# Side chain replacements in a nanobody against Legionella YbgC

The exposed face of a beta sheet poses an awkward chemical problem. Nonpolar side chains lie among polar ones, so a binder has to cover the greasy patches while making up for the water it strips from their neighbours. The site on the Legionella acyl-CoA thioester hydrolase YbgC was such a mixed surface, built from strands and flanking loops.

Target sequence: MTNLHHFNLRVYTEDTDMMGIVYHANYLHFFERARTEMIRASGLSLSKLATYDCHFAIHNVKLRYLAPARLDDLLTVVSKITEQTSCSFTFEQILYNQDSKQLCHGLIQVVTIDGRMKPKRIPKNLFEVEV

Starting nanobody sequence: QVQLQESGGGLVQPGGSLRLSCAASGFDIRKNFMSWVRQAPGEGREWVSSISGNDDIIYYADSVKGRFTIARDNVKNTLYLLMDSLKSDDTAVYYCAKWDPTVYSSGQKKYWGQGTQVTVSS

The two are predicted to dock like this:
Amino acid sequence: MTNLHHFNLRVYTEDTDMMGIVYHANYLHFFERARTEMIRASGLSLSKLATYDCHFAIHNVKLRYLAPARLDDLLTVVSKITEQTSCSFTFEQILYNQDSKQLCHGLIQVVTIDGRMKPKRIPKNLFEVEV
Amino acid sequence: QVQLQESGGGLVQPGGSLRLSCAASGFDIRKNFMSWVRQAPGEGREWVSSISGNDDIIYYADSVKGRFTIARDNVKNTLYLLMDSLKSDDTAVYYCAKWDPTVYSSGQKKYWGQGTQVTVSS
Repeated sequence: MTNLHHFNLRVYTEDTDMMGIVYHANYLHFFERARTEMIRASGLSLSKLATYDCHFAIHNVKLRYLAPARLDDLLTVVSKITEQTSCSFTFEQILYNQDSKQLCHGLIQVVTIDGRMKPKRIPKNLFEVEV
Repeated sequence: QVQLQESGGGLVQPGGSLRLSCAASGFDIRKNFMSWVRQAPGEGREWVSSISGNDDIIYYADSVKGRFTIARDNVKNTLYLLMDSLKSDDTAVYYCAKWDPTVYSSGQKKYWGQGTQVTVSS
């Protein structure tokens, strides 16, 4: 819960418009990839969690766009869980470019559910990453 | 070659203060995400604080928020951790860390110093 997680990605042409600027919705993809890798760092995976009937749904997203990401940028998503209940997480995710400039700030609330859309308790080691 | 050297640790009474330093070489601390991490005897490593490059976005672990301050001196290429209101639970070896933003990696390669011992005892 108190650890930071770092995830790197490169901006490719598929992420951008003709001007080489990342389309605003694609920042959500970058943040989702980072959360997926946090799960993997804890020794799990989305596909493995699904075999235990554990699934995630997005409850709330707040984004603030501060500066554009551009083609060929090396981006870093820094992720921290700021709030956790028995069946939900709130992530603070910040996107930086290769110059360590903040580009986008996100607050994303995720709930854990079973296949019948009922709340499911969070596995205890989920999102526990090595320091 | 990246090198990090921590110093400034010592023995201090509860409620006391210390300032840790981390001299960096081989890279520009101004442009890098830097962290303090600690390890108490018999425990795993615990993240303490981080500062982003350029924009100075600062992060603290809940256990130290309000008591510790991270800072850097870009002229001296040195990272600091000012520790106030020290408690026995703060006893640990403190490490300075540089995160390496390698493409295709979610498992970050970090460069570590040798650490500096902080002991808080009554």

All structures and outcomes here were computed, and none was checked by experiment. Residues are numbered sequentially along each chain, without an antibody numbering scheme.

In the starting model, binder F33 in CDR1 lay against target L4, H6, V78 and Y96. CDR2 reached target Y96 and the loop from D99 to Q102, while CDR3 met target H6, N8 and T76. Framework residues touched both ends of the target chain. Each candidate was made by replacing binder residues in the running best.

## Candidate 1: S52->V and D55->T

Carrying S52->V and D55->T, the complex was predicted to be far less stable than the starting one. In CDR2, S52 had rested against target Y96, and D55 had hydrogen bonded to the backbone of target Q102. The candidate had no reliable pose. Both new side chains branch near the backbone and may have fitted the turn poorly, but their effects could not be separated. Neither was kept.

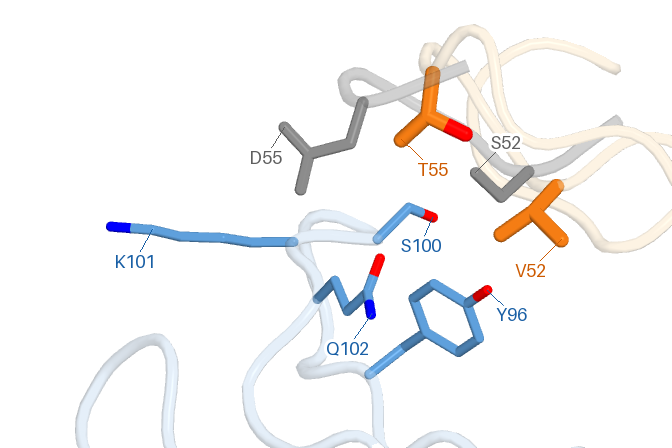
S52->V and D55->T near target Y96, S100, K101 and Q102, with old side chains gray, new ones orange and target residues blue. The close-ups each come from a single predicted structure, whose polar contacts are dashed; some don't hold up in repeat predictions, and the text doesn't count them.

## Candidate 2: N54->I

N54->I seemed to help predicted binding. The CDR2 asparagine had hydrogen bonded to the backbone of target D99, whereas isoleucine only grazed target D99 and S100. The contacts did not explain the gain, although an exposed hydrogen bond can be worth little when water competes for it. This candidate became the running best.

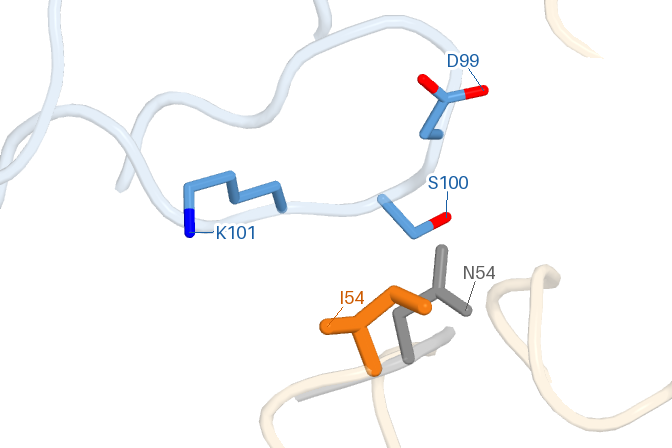
N54->I beside target D99, S100 and K101.

## Candidate 3: F33->L and G53->T

The computed verdict on F33->L with G53->T was strongly destabilizing. F33 had covered target L4, H6, V78 and Y96, and G53 in CDR2 had lightly touched target S100. No dependable placement emerged afterward. Leucine may have covered the patch less well than a flat ring, or threonine may have crowded the loop. Both were dropped.

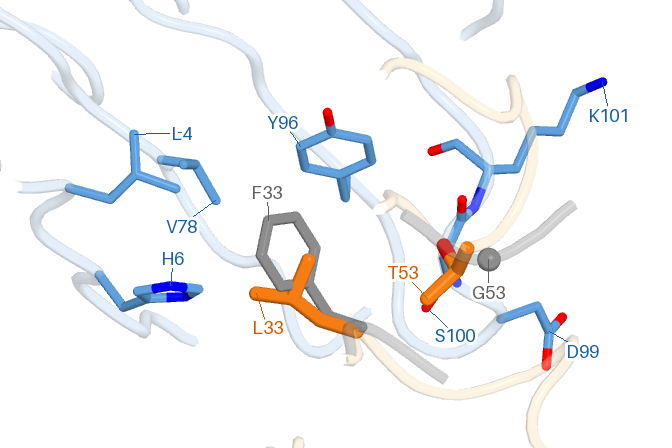
F33->L and G53->T laid onto the earlier pose, with target L4, H6, V78, Y96 and S100.

## Candidate 4: S50->Y and Y59->T

With S50->Y and Y59->T in CDR2, the modelled complex appeared much less stable than the running best. S50 had just reached target L4, while Y59 had packed against target L4 and V78 and hydrogen bonded to Y96. The new pose was uncertain. Adding a ring at one position and removing one at the other may have spoiled the fit around target L4, and the pair was discarded.

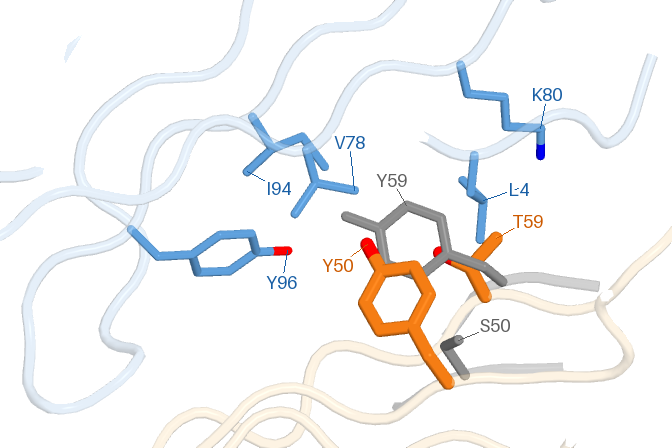
S50->Y and Y59->T near target L4, V78 and Y96.

## Candidate 5: Y104->D

Y104->D seemed to hurt predicted binding severely. This CDR3 tyrosine had made only glancing contact with target N8, yet the aspartate variant could not be placed reliably. So slight a contact did not account for the loss. The ring may have supported the shape of CDR3, or a negative charge may have been unwelcome there. Y104 stayed.

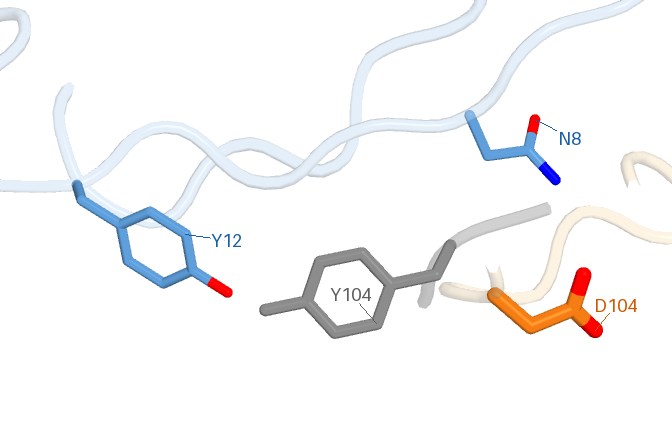
Y104->D with target N8 and Y12.

## Candidate 6: W99->S and K110->S

For W99->S with K110->S, the prediction was a large loss of binding. In the CDR3 of the running best, W99 lay against target H6 and K110 skimmed target V131. The candidate gave no trustworthy pose. Removing the broad indole ring was a plausible cause, though a positive charge went with it. Neither replacement was carried forward.

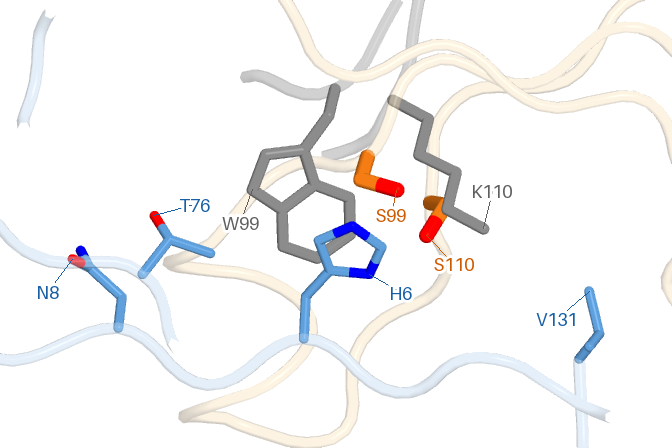
W99->S and K110->S with target H6, N8, T76 and V131.

## Candidate 7: N32->T and K109->Y

Carrying N32->T and K109->Y, the modelled complex appeared more stable than the running best. Position 32 in CDR1 brushed target S100 both before and after. In CDR3, K109 had lacked a steady partner, whereas tyrosine packed against target H6, whose flat imidazole suits an aromatic neighbour.

Elsewhere, binder W99 and the backbones of D100 and V103 gained hydrogen bonds to target N8, while framework W47 lost its packing on target V131. The new ring may have settled CDR3 against the strand, but its share of the gain was not isolated. Both replacements entered the running best.

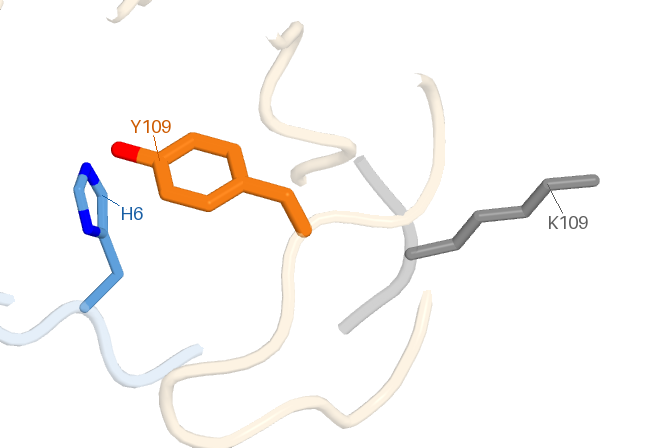
K109->Y beside target H6.

## Candidate 8: W99->S and Y109->D

W99->S with Y109->D seemed to weaken predicted binding greatly. W99 had by then been lying across target H6, N8 and T76, with a hydrogen bond to N8, and Y109 had also met target H6. No credible pose remained. Two small polar side chains probably could not supply the surface that two rings had offered the histidine. The running best was unchanged.

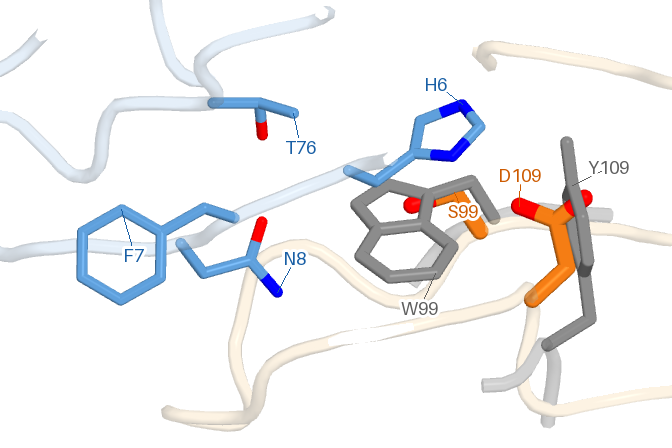
W99->S and Y109->D near target H6, F7, N8 and T76.

## Candidate 9: I57->P and W99->L

The pair I57->P and W99->L was computed to be strongly destabilizing. I57 in CDR2 had lightly touched target I94, Y96 and Q102, and W99 had engaged target H6, N8 and T76. The new contacts could not be assigned. Leucine lacks the reach and hydrogen bond donor of tryptophan, while proline restricts the backbone, so either could have been responsible. Both were set aside.

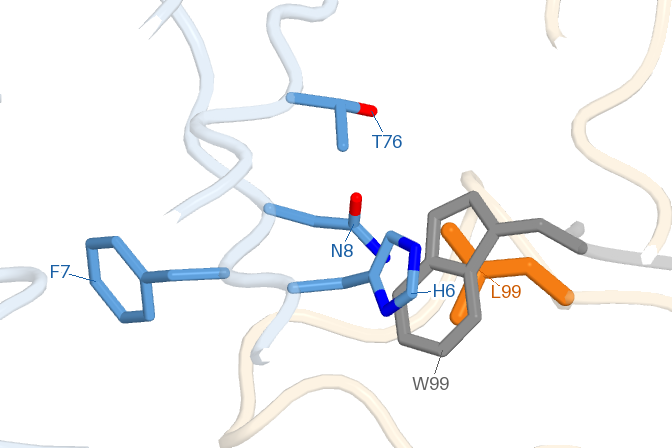
W99->L near target H6, F7, N8 and T76.

## Candidate 10: G53->H and P101->V

With G53->H and P101->V, the predicted complex was far less stable than the running best. G53 had sat at the edge of target S100, and P101 in CDR3 had grazed target N8, L74, T76 and Q98. The candidate found no clear pose. Since glycine and proline both shape loops, altered backbone geometry may have mattered more than these light contacts. Both original residues stayed.

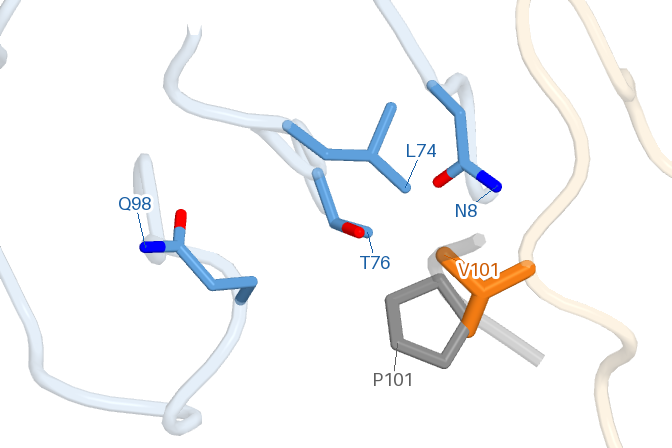
P101->V with target N8, L74, T76 and Q98.

## Candidate 11: I57->L and D100->H

I57->L with D100->H seemed to hurt modelled binding badly. I57 had bordered target I94, Y96 and Q102, while D100 in CDR3 had used its backbone to hydrogen bond to target N8. The resulting placement was unreliable. Histidine could in principle make the same backbone bond, so the contacts left the loss unexplained. The pair was not kept.

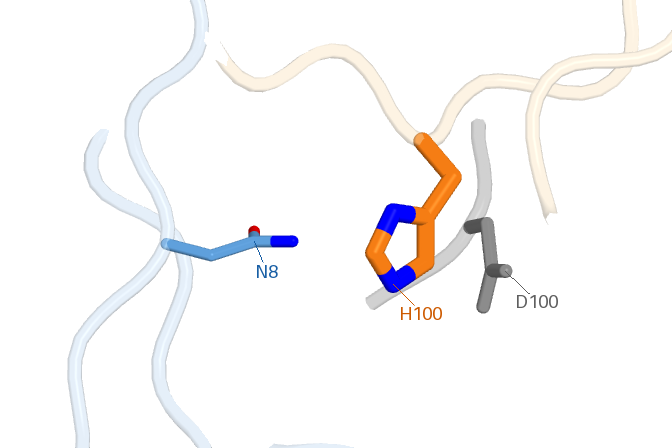
D100->H laid onto the earlier pose, beside target N8.

## Candidate 12: Y59->R

The predicted verdict on Y59->R was strongly destabilizing. Tyrosine had covered target L4 and V78 and hydrogen bonded to target Y96. Arginine instead formed a salt bridge with target E92. A surface ion pair, competing with water, apparently did not repay the lost packing and hydrogen bond. The running best kept Y59.

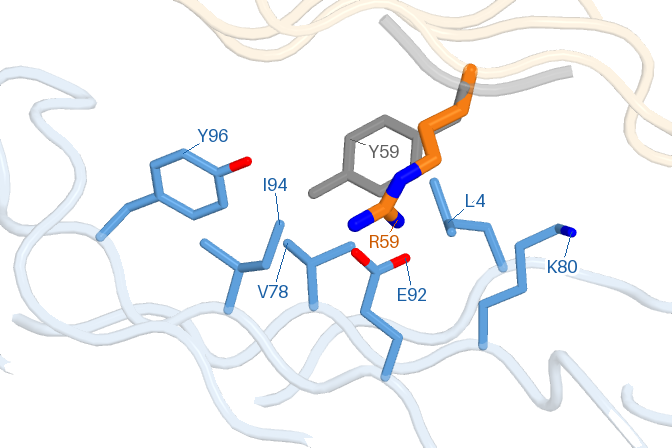
Y59->R among target L4, V78, E92 and Y96.

## Candidate 13: T32->S and Y59->I

Carrying T32->S and Y59->I, the complex was predicted to be more stable than the running best. S32 lightly touched target D99 as well as S100. I59 gave up the hydrogen bond to target Y96 and made only loose contact with target L4, V78, K80 and I94, though unlike arginine it kept the position uncharged.

The backbones of binder W47 and G53 gained hydrogen bonds to target N3 and S100, respectively, and binder I54 settled against target K101. Binder K31 lost its backbone bond to target S100. The benefit may have come from this wider adjustment, and could not be assigned to either replacement. Both were carried forward.

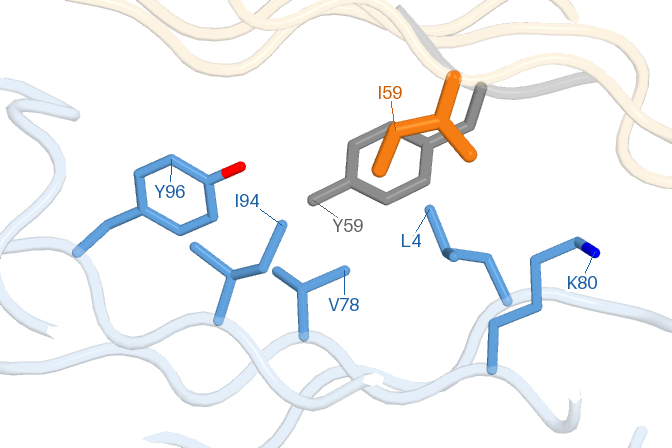
Y59->I among target L4, V78, K80, I94 and Y96.

## Candidate 14: F33->Y and P101->Y

F33->Y with P101->Y seemed very harmful to predicted binding. F33 had occupied the patch formed by target L4, H6, V78 and Y96, and P101 had been resting on target Q98. No convincing pose survived. The hydroxyl added at position 33 may have been costly to bury, or exchanging proline for a bulky ring may have distorted CDR3. Neither was adopted.

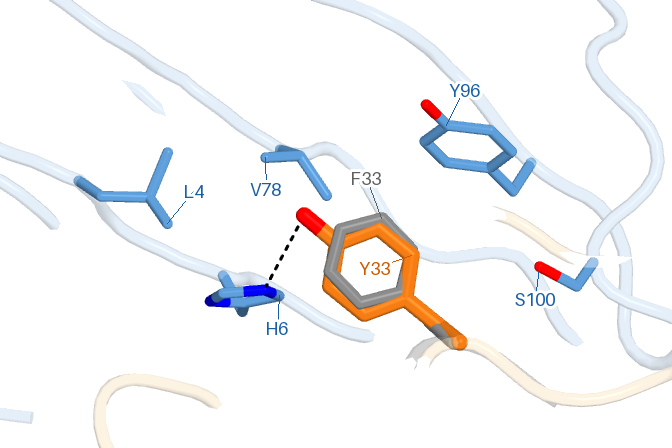
F33->Y with target L4, H6, V78, Y96 and S100.

## Candidate 15: F33->M and D55->W

For F33->M with D55->W, the computed result was a large destabilization. Previously, F33 had sat on the patch around target V78 and D55 had bonded to the backbone of target Q102. The binder now took a different pose, with M33 against target D17, M18 and M19, and W55 against target Y65, L66, A67 and P68. The move suggested that the original fit had been undermined, and the new packing did not compensate. The candidate was dropped.

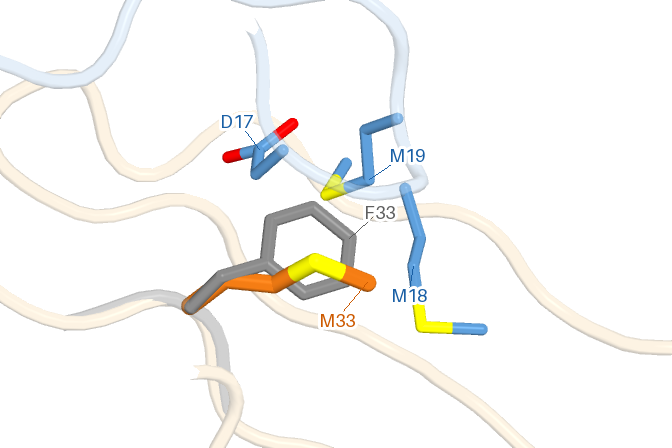
F33->M near target D17, M18 and M19, with the old binder laid onto the new pose.

## Candidate 16: F33->W and Y109->N

With F33->W and Y109->N, the modelled complex appeared much less stable than the running best. Both old rings had packed against target H6, and Y109 had also hydrogen bonded to it. The candidate had no well defined pose. Tryptophan may have been too large for the space that phenylalanine filled, or asparagine too short to reach the histidine. F33 and Y109 remained.

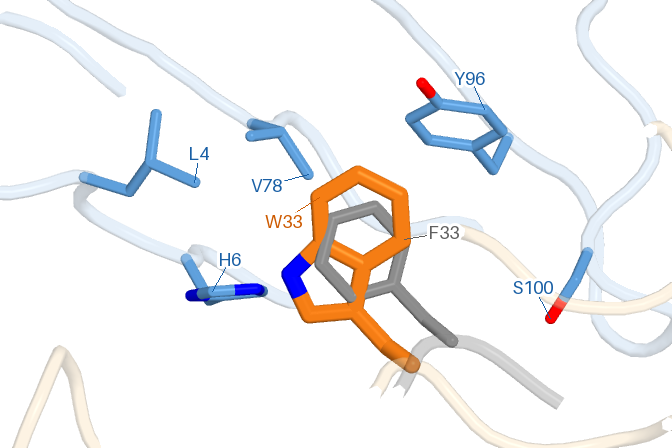
F33->W with target L4, H6, V78, Y96 and S100.

## Candidate 17: I59->Y and S106->Q

I59->Y with S106->Q seemed to help predicted binding. In place of isoleucine's loose contacts, tyrosine again packed against target L4 and V78 and hydrogen bonded to Y96. In CDR3, S106 had hydrogen bonded to target H5, whereas glutamine just reached target E37 on a helix. Binder Y104 lost its packing on target F7, and binder S105 lost a bond between its backbone and that of target N8.

The restored ring may have outweighed these losses. However, the opposite exchange at position 59 had also been part of an improvement, so tyrosine could not take sole credit. This candidate became the running best.

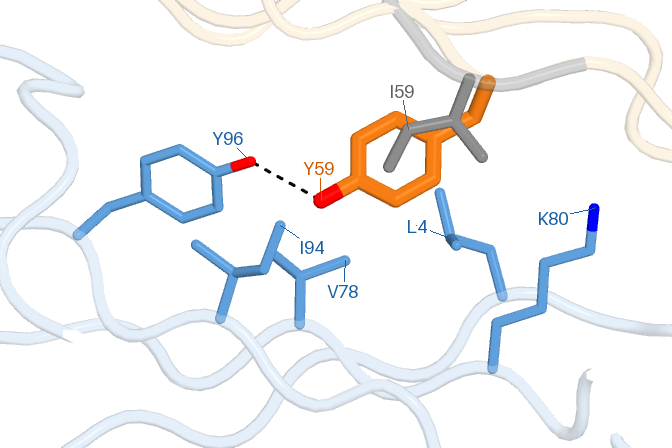
I59->Y among target L4, V78, K80, I94 and Y96.

## Candidate 18: G53->H and Y109->N

The computed verdict on G53->H with Y109->N was strongly destabilizing. The backbone of G53 had hydrogen bonded to target S100, and Y109 had both packed against and bonded to target H6. The candidate could not be positioned with confidence. Crowding at the loop and loss of the ring were both plausible causes, and neither replacement was kept.

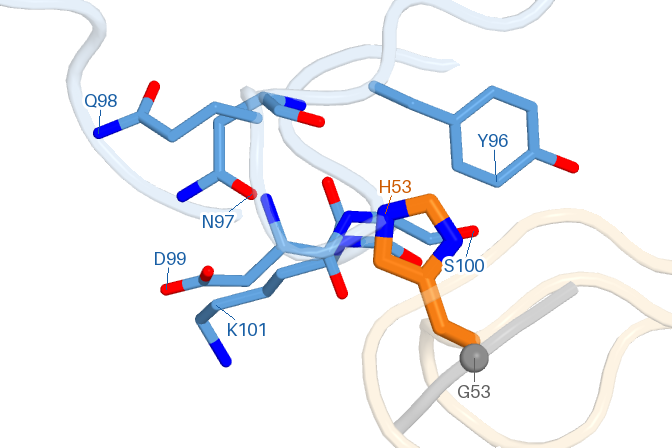
G53->H laid onto the earlier pose, beside target residues Y96 through K101.

## What the predictions favored

Candidate 17 was the best design overall, with far better predicted binding than the start and a confidently modelled interface. Its net replacements were N32->S, N54->I, S106->Q and K109->Y.

Final sequence: QVQLQESGGGLVQPGGSLRLSCAASGFDIRKSFMSWVRQAPGEGREWVSSISGIDDIIYYADSVKGRFTIARDNVKNTLYLLMDSLKSDDTAVYYCAKWDPTVYSQGQYKYWGQGTQVTVSS

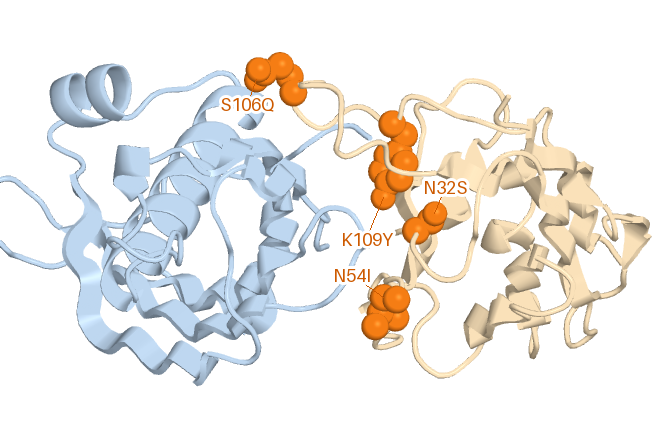
The final complex, with the target pale blue, the binder pale orange and side chains that differ from the start as orange spheres.

The predictions favored aromatic cover over the target's strands. Binder F33 and Y59 shared the patch of target L4, V78 and Y96, while binder W99 and Y109 both met target H6, with W99 extending to N8 and T76. Binder Y104 ended against target N8 and L9, hydrogen bonded to the backbone of R10. Every candidate that replaced F33 or W99 fared far worse, although each carried a second replacement. Position 59 accepted isoleucine as well as tyrosine, suggesting a preference for uncharged bulk.

Along the target loop from Q98 to Q102, the models favored a close approach. Binder G53 and D55 bonded to target S100 and Q102, while binder I54, I57 and P101 supplied nonpolar packing. Candidates that replaced the glycine or the proline also fell sharply, again always with another change present.

The clearest things to avoid were aspartate at position 104 and arginine at position 59, each of which alone caused a large predicted loss, in the latter case despite a new salt bridge. As modelled, this target favored a binder with phenylalanine at 33, tryptophan at 99, tyrosines at 104 and 109, a sizeable uncharged side chain at 59, and G53 and P101 left in place.